Sequential mutation of a nanobody against an ImmA/IrrE family metallo-endopeptidase

The target was an ImmA/IrrE family metallo-endopeptidase from Phycisphaerales, possibly a single domain of a longer protein. Members of this family are typically zinc-dependent proteases. The binder was a nanobody, a single antibody domain that contacts its target mainly through three loops, CDR1 to CDR3. Every structure and every effect described here was computed by a structure prediction model; none was measured. Residues are numbered sequentially along each chain, not by an antibody scheme.

Target sequence: MALRYEEMTRTMLAEYGVRVRKWRTSMSGVAWQVTYHDGTVARLIEAPRPRGPMSAAVFLHEIGHHAIGFRTYSPRCLEEYHAWAFALEQMHRWDLNVTESVRRRMHASLSYAVHKALRRGLLNLPPELIPFRDPPAPRAPAPNTPAPKTLVP

Starting nanobody sequence: QVQLVESGGGLVQAGGSLRLSCAASGRISSSSAMGWFRQAPGKEREFVAVVVDLLEATDYAHSVKGRFTISRDNAKNTVYLQMNSLKPEDTAVYYCAVYESSPPLGGFDYWGQGTQVTVSS

In silico complex, binder last:
Amino acid sequence: MALRYEEMTRTMLAEYGVRVRKWRTSMSGVAWQVTYHDGTVARLIEAPRPRGPMSAAVFLHEIGHHAIGFRTYSPRCLEEYHAWAFALEQMHRWDLNVTESVRRRMHASLSYAVHKALRRGLLNLPPELIPFRDPPAPRAPAPNTPAPKTLVP
Amino acid sequence: QVQLVESGGGLVQAGGSLRLSCAASGRISSSSAMGWFRQAPGKEREFVAVVVDLLEATDYAHSVKGRFTISRDNAKNTVYLQMNSLKPEDTAVYYCAVYESSPPLGGFDYWGQGTQVTVSS
């Protein structure tokens, strides 16, 4: 498992031409691009070093911004959707466990982006974002609590 | 071009169930959203349900939450709407729709011709 995270990290950085400016100790990240006067481009991120599902998801999300290209999608919440879609696809490619915590993080991140866009006056929410308008449902109770209510078909 | 064909509508008594199907011809990208809308006589078309590729996330109109379930079969290019505990106010023409987001912004809206659902008292 540790070797898979290391191999994924090296491969993804090489494949997308991305350099890590800083490995973060928090589960947060940023991606940006620098265009130099001579036209050359540096693709940069800060992210946690992948050591488990959450750090891998956040890392791959930042790679995802470079993979899709900045401002390829508008509004910003749609760019976030595609960056997370990239991260999920790569987690499957590398046979990484997409835990419930990772799924909730992706949902919460998109919900935040949607809320921010609506507050700033977005009139027409892209249909891909409709399910993320609300934050994720509360986490299921521990095993010694009553079973969570299921949605009746 | 994507063509959408709805089926499964009909007449049903209140409290009953129906399952709508929408088969898509052509290729739908993995990032597309598929949904259901409905239009009752004299009313505007309203949102019912949507499912998207990312996390297979779903959402529902408040009026149908807990009674309707949207699901998707990617192998068959088909989306379903399971409608339970039907009420007379669910009577409408139900439309399937596909949304695609494409660079830079926007996508194509594809709509089916609709299928009638009638719920009697």

The modelled site combined a largely hydrophobic helical surface, including Y81, W84, A85, L88 and M106 of the target, with loop residues T72, Y73, P131 and F132. Target residues P127, E128 and I130 lay between these regions, and the charged side chains E89, E128 and R103 gave the site some polar character. In the starting pose, binder CDR2 residues V50, V52, L54 and L55 covered much of the hydrophobic surface, A33 and Y99 rested on P127, and P103 met T72 and Y73.

Each mutant was built on the best design so far, called the incumbent, and replaced it only if it ranked higher.

The first mutant carried T58V in CDR2 and E100N in CDR3. Incorporating T58V and E100N was predicted to reduce affinity by a wide margin, and the starting design remained the incumbent. T58 had made only slight contact with target P131, and E100 had no lasting contact. The mutant gave no reliable pose, so the contacts do not explain the size of the loss.

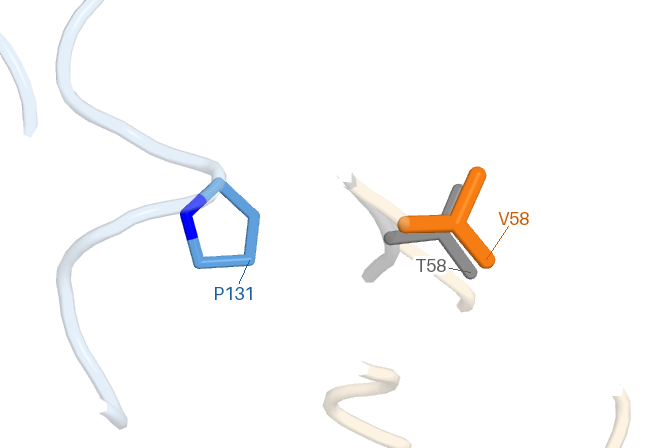
Close-up of T58V with target residue P131; the old side chain is gray, the new one orange and the target blue. Only one of the repeated predictions is pictured each time, with dashes for its possible hydrogen bonds; the description keeps to bonds found in a majority of the models.

The next mutant combined Y99H and S102R, both in CDR3. The predicted effect on affinity was beneficial, and this mutant became the incumbent. Y99 had rested on target P127. H99 kept that contact and added both packing and a hydrogen bond to target E128, a plausible benefit because histidine can offer a polar partner to an acidic residue. R102, like S102 before it, had no lasting contact. The mutations were not separated, so the gain belongs to the pair.

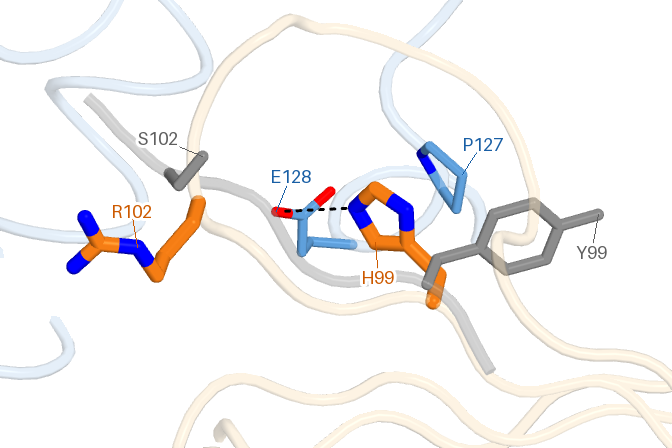
Close-up of Y99H and S102R with target residues P127 and E128.

V52G and L54Y then changed neighboring parts of CDR2. Together they probably impaired binding severely, according to the model, and the incumbent was kept. V52 had packed against target E128, P131 and F132, while L54 had covered Y81, W84, A85, L88 and F132 and hydrogen-bonded to Y81 through its backbone. No dependable pose was predicted for the mutant. Glycine removes a hydrophobic side chain and tyrosine adds bulk and a hydroxyl, so either change may have disturbed this surface.

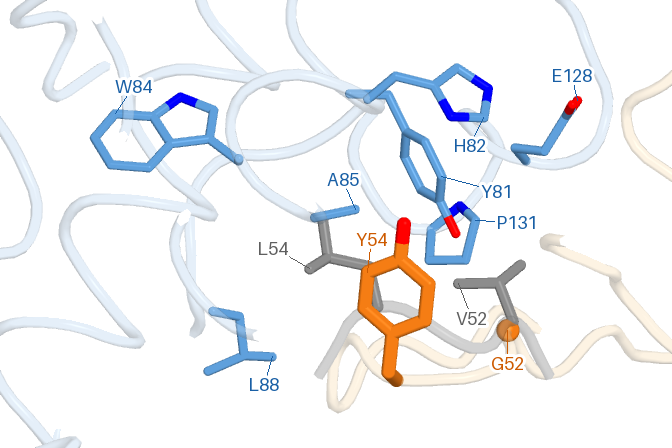
Close-up of V52G and L54Y, laid onto the earlier design's pose, with target residues Y81, H82, W84, A85, L88, E128 and P131.

The following mutant paired S31G in CDR1 with D53E in CDR2. Once these were introduced, the binder became neither tighter nor weaker by prediction, and the incumbent stayed in place. S31 had made only glancing contact with target H82 and E128; G31 did much the same and also brushed Y81. D53 and E53 each lay at the edge of Y81. Such marginal contacts, with the acidic charge retained at position 53, are consistent with the small effect.

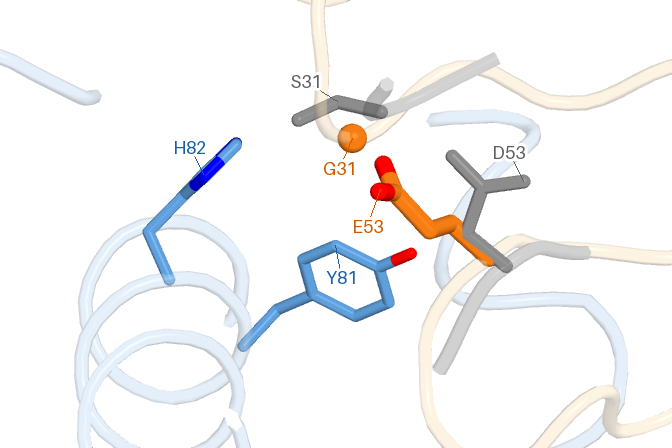
Close-up of S31G and D53E with target residues Y81 and H82.

S32A in CDR1 was next joined with D109W in CDR3. Incorporating S32A and D109W was predicted to boost affinity, and the mutant became the incumbent. Neither S32 nor A32 had a lasting target contact. D109 had none either, whereas W109 packed on target P127, where a broad aromatic ring probably suits a proline better than a charged carboxylate does. The pose also shifted: the backbone hydrogen bond to Y81 passed from L54 to S31, A33 gained contact with E128, and F47 reached I130, while F108 left P127. The improvement cannot be assigned to W109 alone.

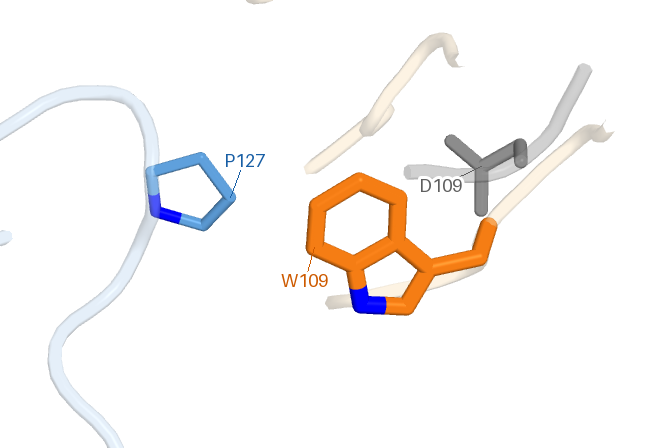
Close-up of D109W with target residue P127.

V50A in CDR2 and R102K in CDR3 were then tested together. The predicted effect on affinity was detrimental, and the incumbent was retained. V50 had packed on target I130 and P131, but the shorter A50 kept no lasting contact, and framework residue F47 also lost I130. R102 had packed on Y73, which K102 only grazed. Lost hydrophobic contact around I130 is a likely contributor, although the two mutations were not separated.

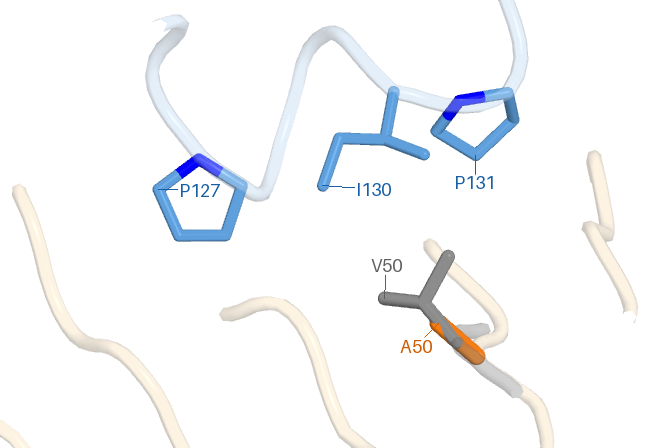
Close-up of V50A with target residues P127, I130 and P131.

Another CDR3 pair was S101M with P103K. These mutations probably impaired binding by a large amount in the model, so the incumbent did not change. S101 had packed on target L78 and hydrogen-bonded to H82 and E128; M101 retained only the L78 packing. K103 still met T72 and Y73, as P103 had, but R102 lost its contact with Y73. The lost polar contacts may have mattered, yet they do not fully account for so large a fall.

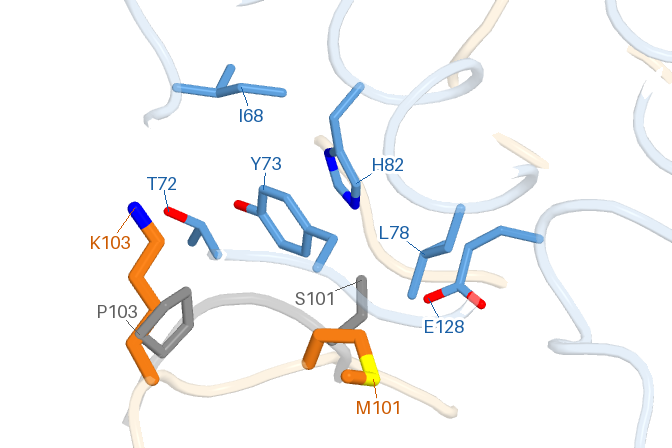
Close-up of S101M and P103K with target residues I68, T72, Y73, L78, H82 and E128.

S31K and S101D put a new charge in each of CDR1 and CDR3. Once they were introduced, the binder was expected to be neither tighter nor weaker, and the incumbent was carried on. K31 kept the backbone hydrogen bond to target Y81, packed on A85 and E89, and formed a salt bridge with E89. D101 kept a hydrogen bond to H82 but lost the one to E128, placing like charges close together. The favorable and unfavorable charge pairings may have offset each other.

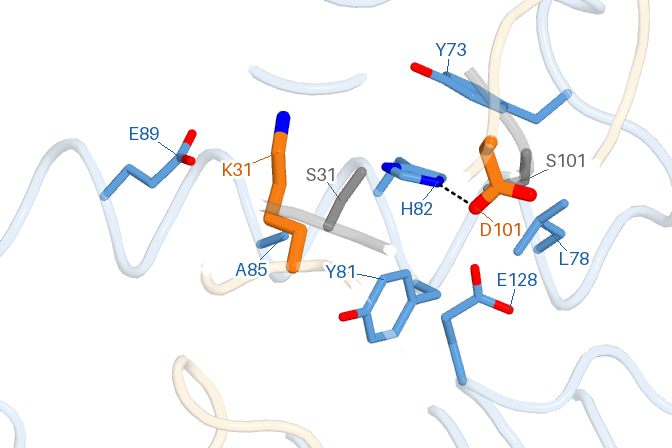
Close-up of S31K and S101D with target residues Y73, L78, Y81, H82, A85, E89 and E128.

L55F in CDR2 was combined with P104N in CDR3. Incorporating L55F and P104N was predicted to boost affinity, and the mutant became the incumbent. L55 had packed on target R103 and M106. F55 kept the backbone hydrogen bond to R103 and packed among Y81, W84, A85, L88, M106, L110 and F132, a setting in which a large nonpolar ring is a natural fit. P104 had no lasting contact, whereas N104 packed on T72 and formed a backbone-to-backbone hydrogen bond with it. Both changes added contacts, so their shares of the gain remain unknown.

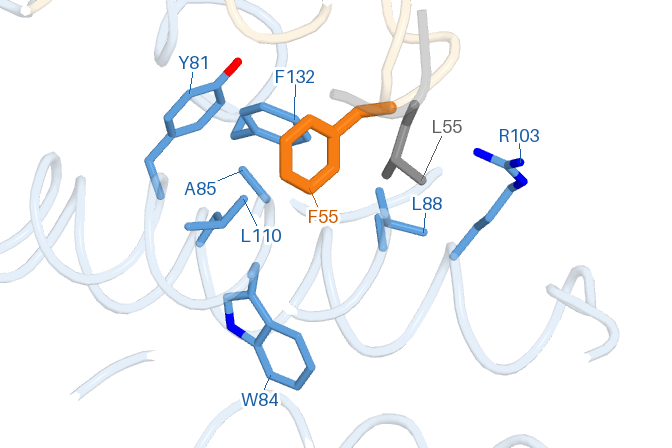
Close-up of L55F with target residues Y81, W84, A85, L88, R103, L110 and F132.

S31R and S101L revisited two earlier positions. No effect on affinity was expected from the pair, and the incumbent stood. R31 retained the backbone hydrogen bond to target Y81, added one to H82, and formed a salt bridge with E89. L101 exchanged the side chain's polar contact with E128 for packing on L78, Y81, P126 and E128, while its backbone still hydrogen-bonded to E128. N104 lost its packing on T72. These gains and losses may have roughly balanced.

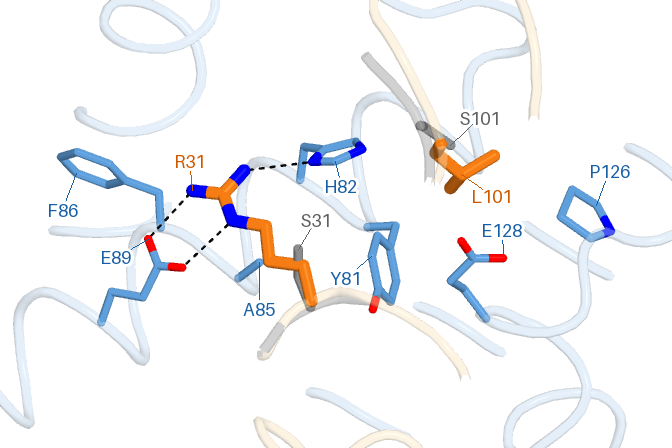
Close-up of S31R and S101L with target residues Y81, H82, A85, F86, E89, P126 and E128.

A33Q in CDR1 was tried with S101D in CDR3. This pair probably impaired binding strongly, by the model's estimate, and the incumbent was kept. A33 had packed on target P127 and E128. Q33 stayed on P127 and its side chain hydrogen-bonded to that residue's backbone, but it lost E128; nearby, V50 lost I130 and V52 lost Y81. D101 again lay near the like charge of E128. The larger, polar Q33 may have disturbed the close packing, although the pairing leaves this unproven.

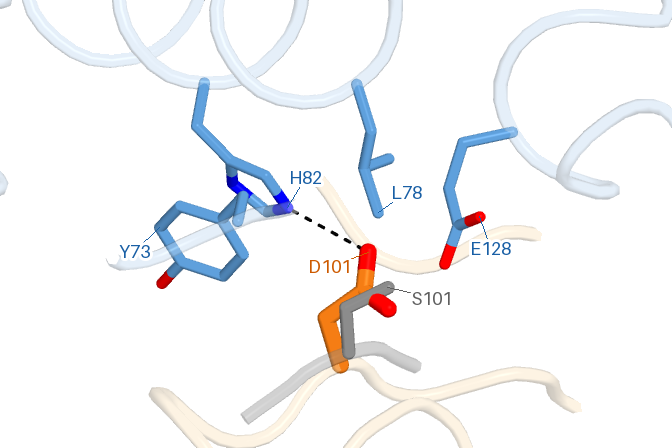
Close-up of S101D with target residues Y73, L78, H82 and E128.

S101V and P103R formed another CDR3 pair. Once they were introduced, the binder was predicted to become neither tighter nor weaker, and the incumbent remained. V101 gave up both hydrogen bonds to target E128 but packed on Y73 and L78. R103 of the binder met T72 and Y73, just as P103 had. Hydrophobic contact at position 101 may have compensated for the lost polar contact.

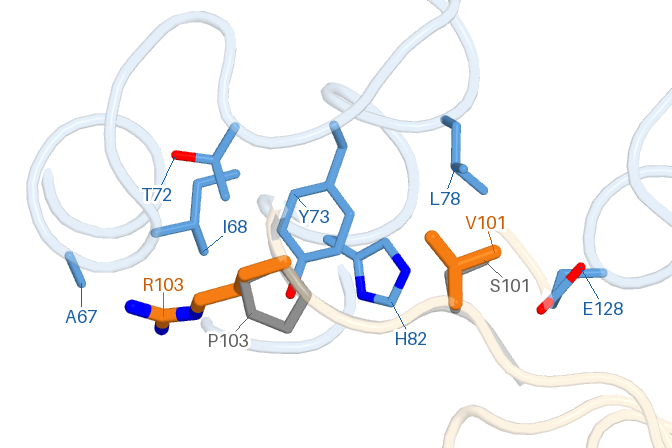
Close-up of S101V and P103R with target residues A67, I68, T72, Y73, L78, H82 and E128.

L54F in CDR2 was accompanied by R102D in CDR3. Incorporating L54F and R102D was predicted to reduce affinity, and the incumbent was retained. F54 kept L54's packing on target A85, L88 and E89, reached H92, and gained a backbone hydrogen bond to R103. D102 grazed Y73 much as R102 had, but with the opposite charge. V52 lost Y81 and N104 lost T72. With contacts both gained and lost, the cause of the decline is unclear.

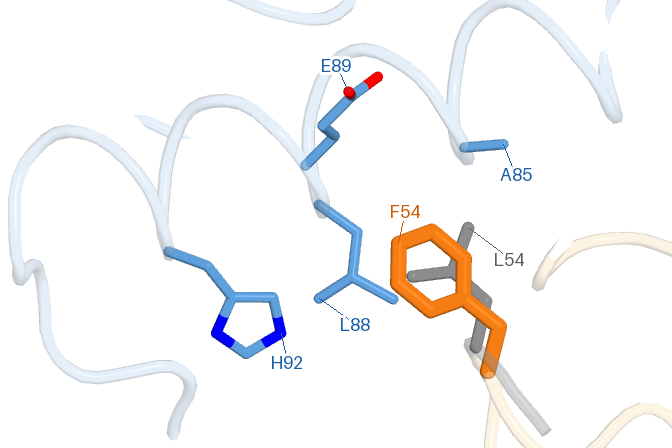
Close-up of L54F with target residues A85, L88, E89 and H92.

A33K and R102I were introduced together in CDR1 and CDR3. The predicted effect on affinity was strongly detrimental, and the incumbent was unchanged. A33 had fitted against target P127 and E128, while R102 had only skimmed Y73. The model found no trustworthy pose for the mutant. A long, charged lysine in place of a small alanine may have been hard to accommodate, but R102I could also have contributed.

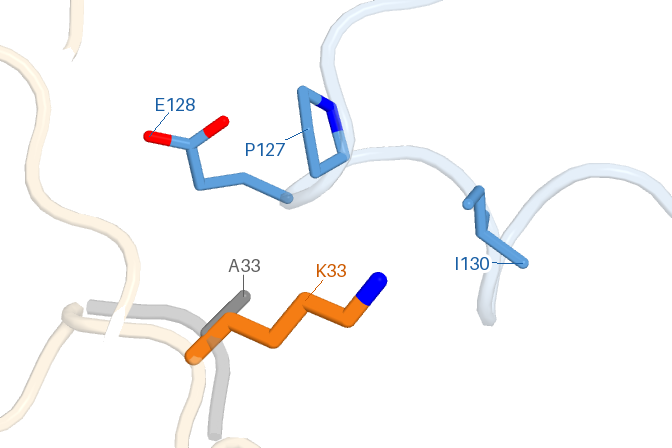
Close-up of A33K with target residues P127, E128 and I130.

V52M and F55Y altered two CDR2 positions at once. They probably impaired binding by a wide margin in the model, and the incumbent was kept. M52 packed on target Y81, E128 and P131, as V52 had. Y55 kept most of F55's surroundings but lost M106, while its side chain gained hydrogen bonds to the backbone of Y81 and A85. The contacts, largely preserved, do not explain the fall.

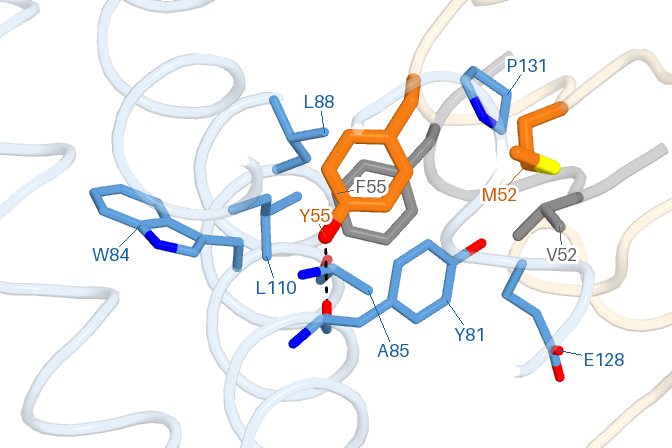
Close-up of V52M and F55Y with target residues Y81, W84, A85, L88, L110, E128 and P131.

The overall best design was therefore the mutant that introduced L55F and P104N, which also carried Y99H, S102R, S32A and D109W. It was predicted to bind far better than the starting nanobody. In its confident modelled interface, binder E56 and D59 also formed salt bridges with target R103 and R133.

Best design sequence: QVQLVESGGGLVQAGGSLRLSCAASGRISSSAAMGWFRQAPGKEREFVAVVVDLFEATDYAHSVKGRFTISRDNAKNTVYLQMNSLKPEDTAVYYCAVHESRPNLGGFWYWGQGTQVTVSS

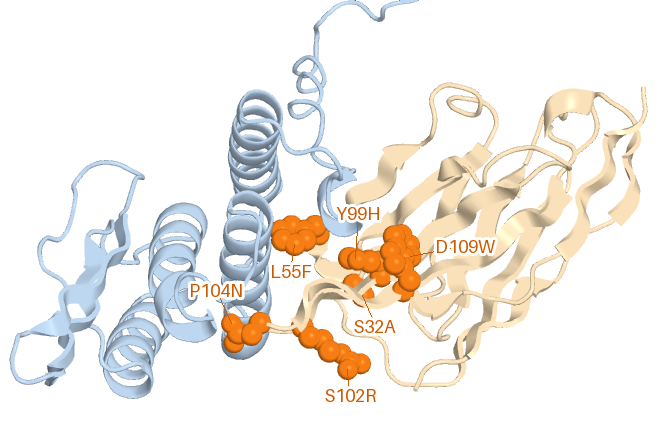
The whole final complex, with the target pale blue, the binder pale orange and the side chains that differ from the start shown as orange spheres.

Taken together, the predictions favored a binder that covers the target's hydrophobic helical surface from CDR2 and grips the adjoining loops from CDR3. Position 55 favored a large nonpolar aromatic: phenylalanine arrived in an improved pair, while tyrosine appeared in a much weaker one. Leucine at 54 and valines at 50 and 52 were the best residues seen, and every replacement there fell in a weaker mutant, though always with a partner mutation. Position 33 favored small alanine; glutamine and lysine both accompanied large losses.

In CDR3, H99 suited P127 and E128, W109 suited P127, and N104 suited T72, each supported by an improved pair rather than an isolated test. Arginine at 102 was retained, since lysine, aspartate and isoleucine all occurred in weaker mutants, but its modest contacts leave the reason uncertain. Positions 31 and 101 were more tolerant. Charge at 31 reached E89 without a predicted net gain, and outcomes at 101 varied with the accompanying mutation. Proline at 103 was a sound default, with arginine tolerated in one pair. The predictions advise against trimming the CDR2 hydrophobic residues, enlarging position 33, or assuming that an added hydrogen bond or salt bridge will by itself improve binding.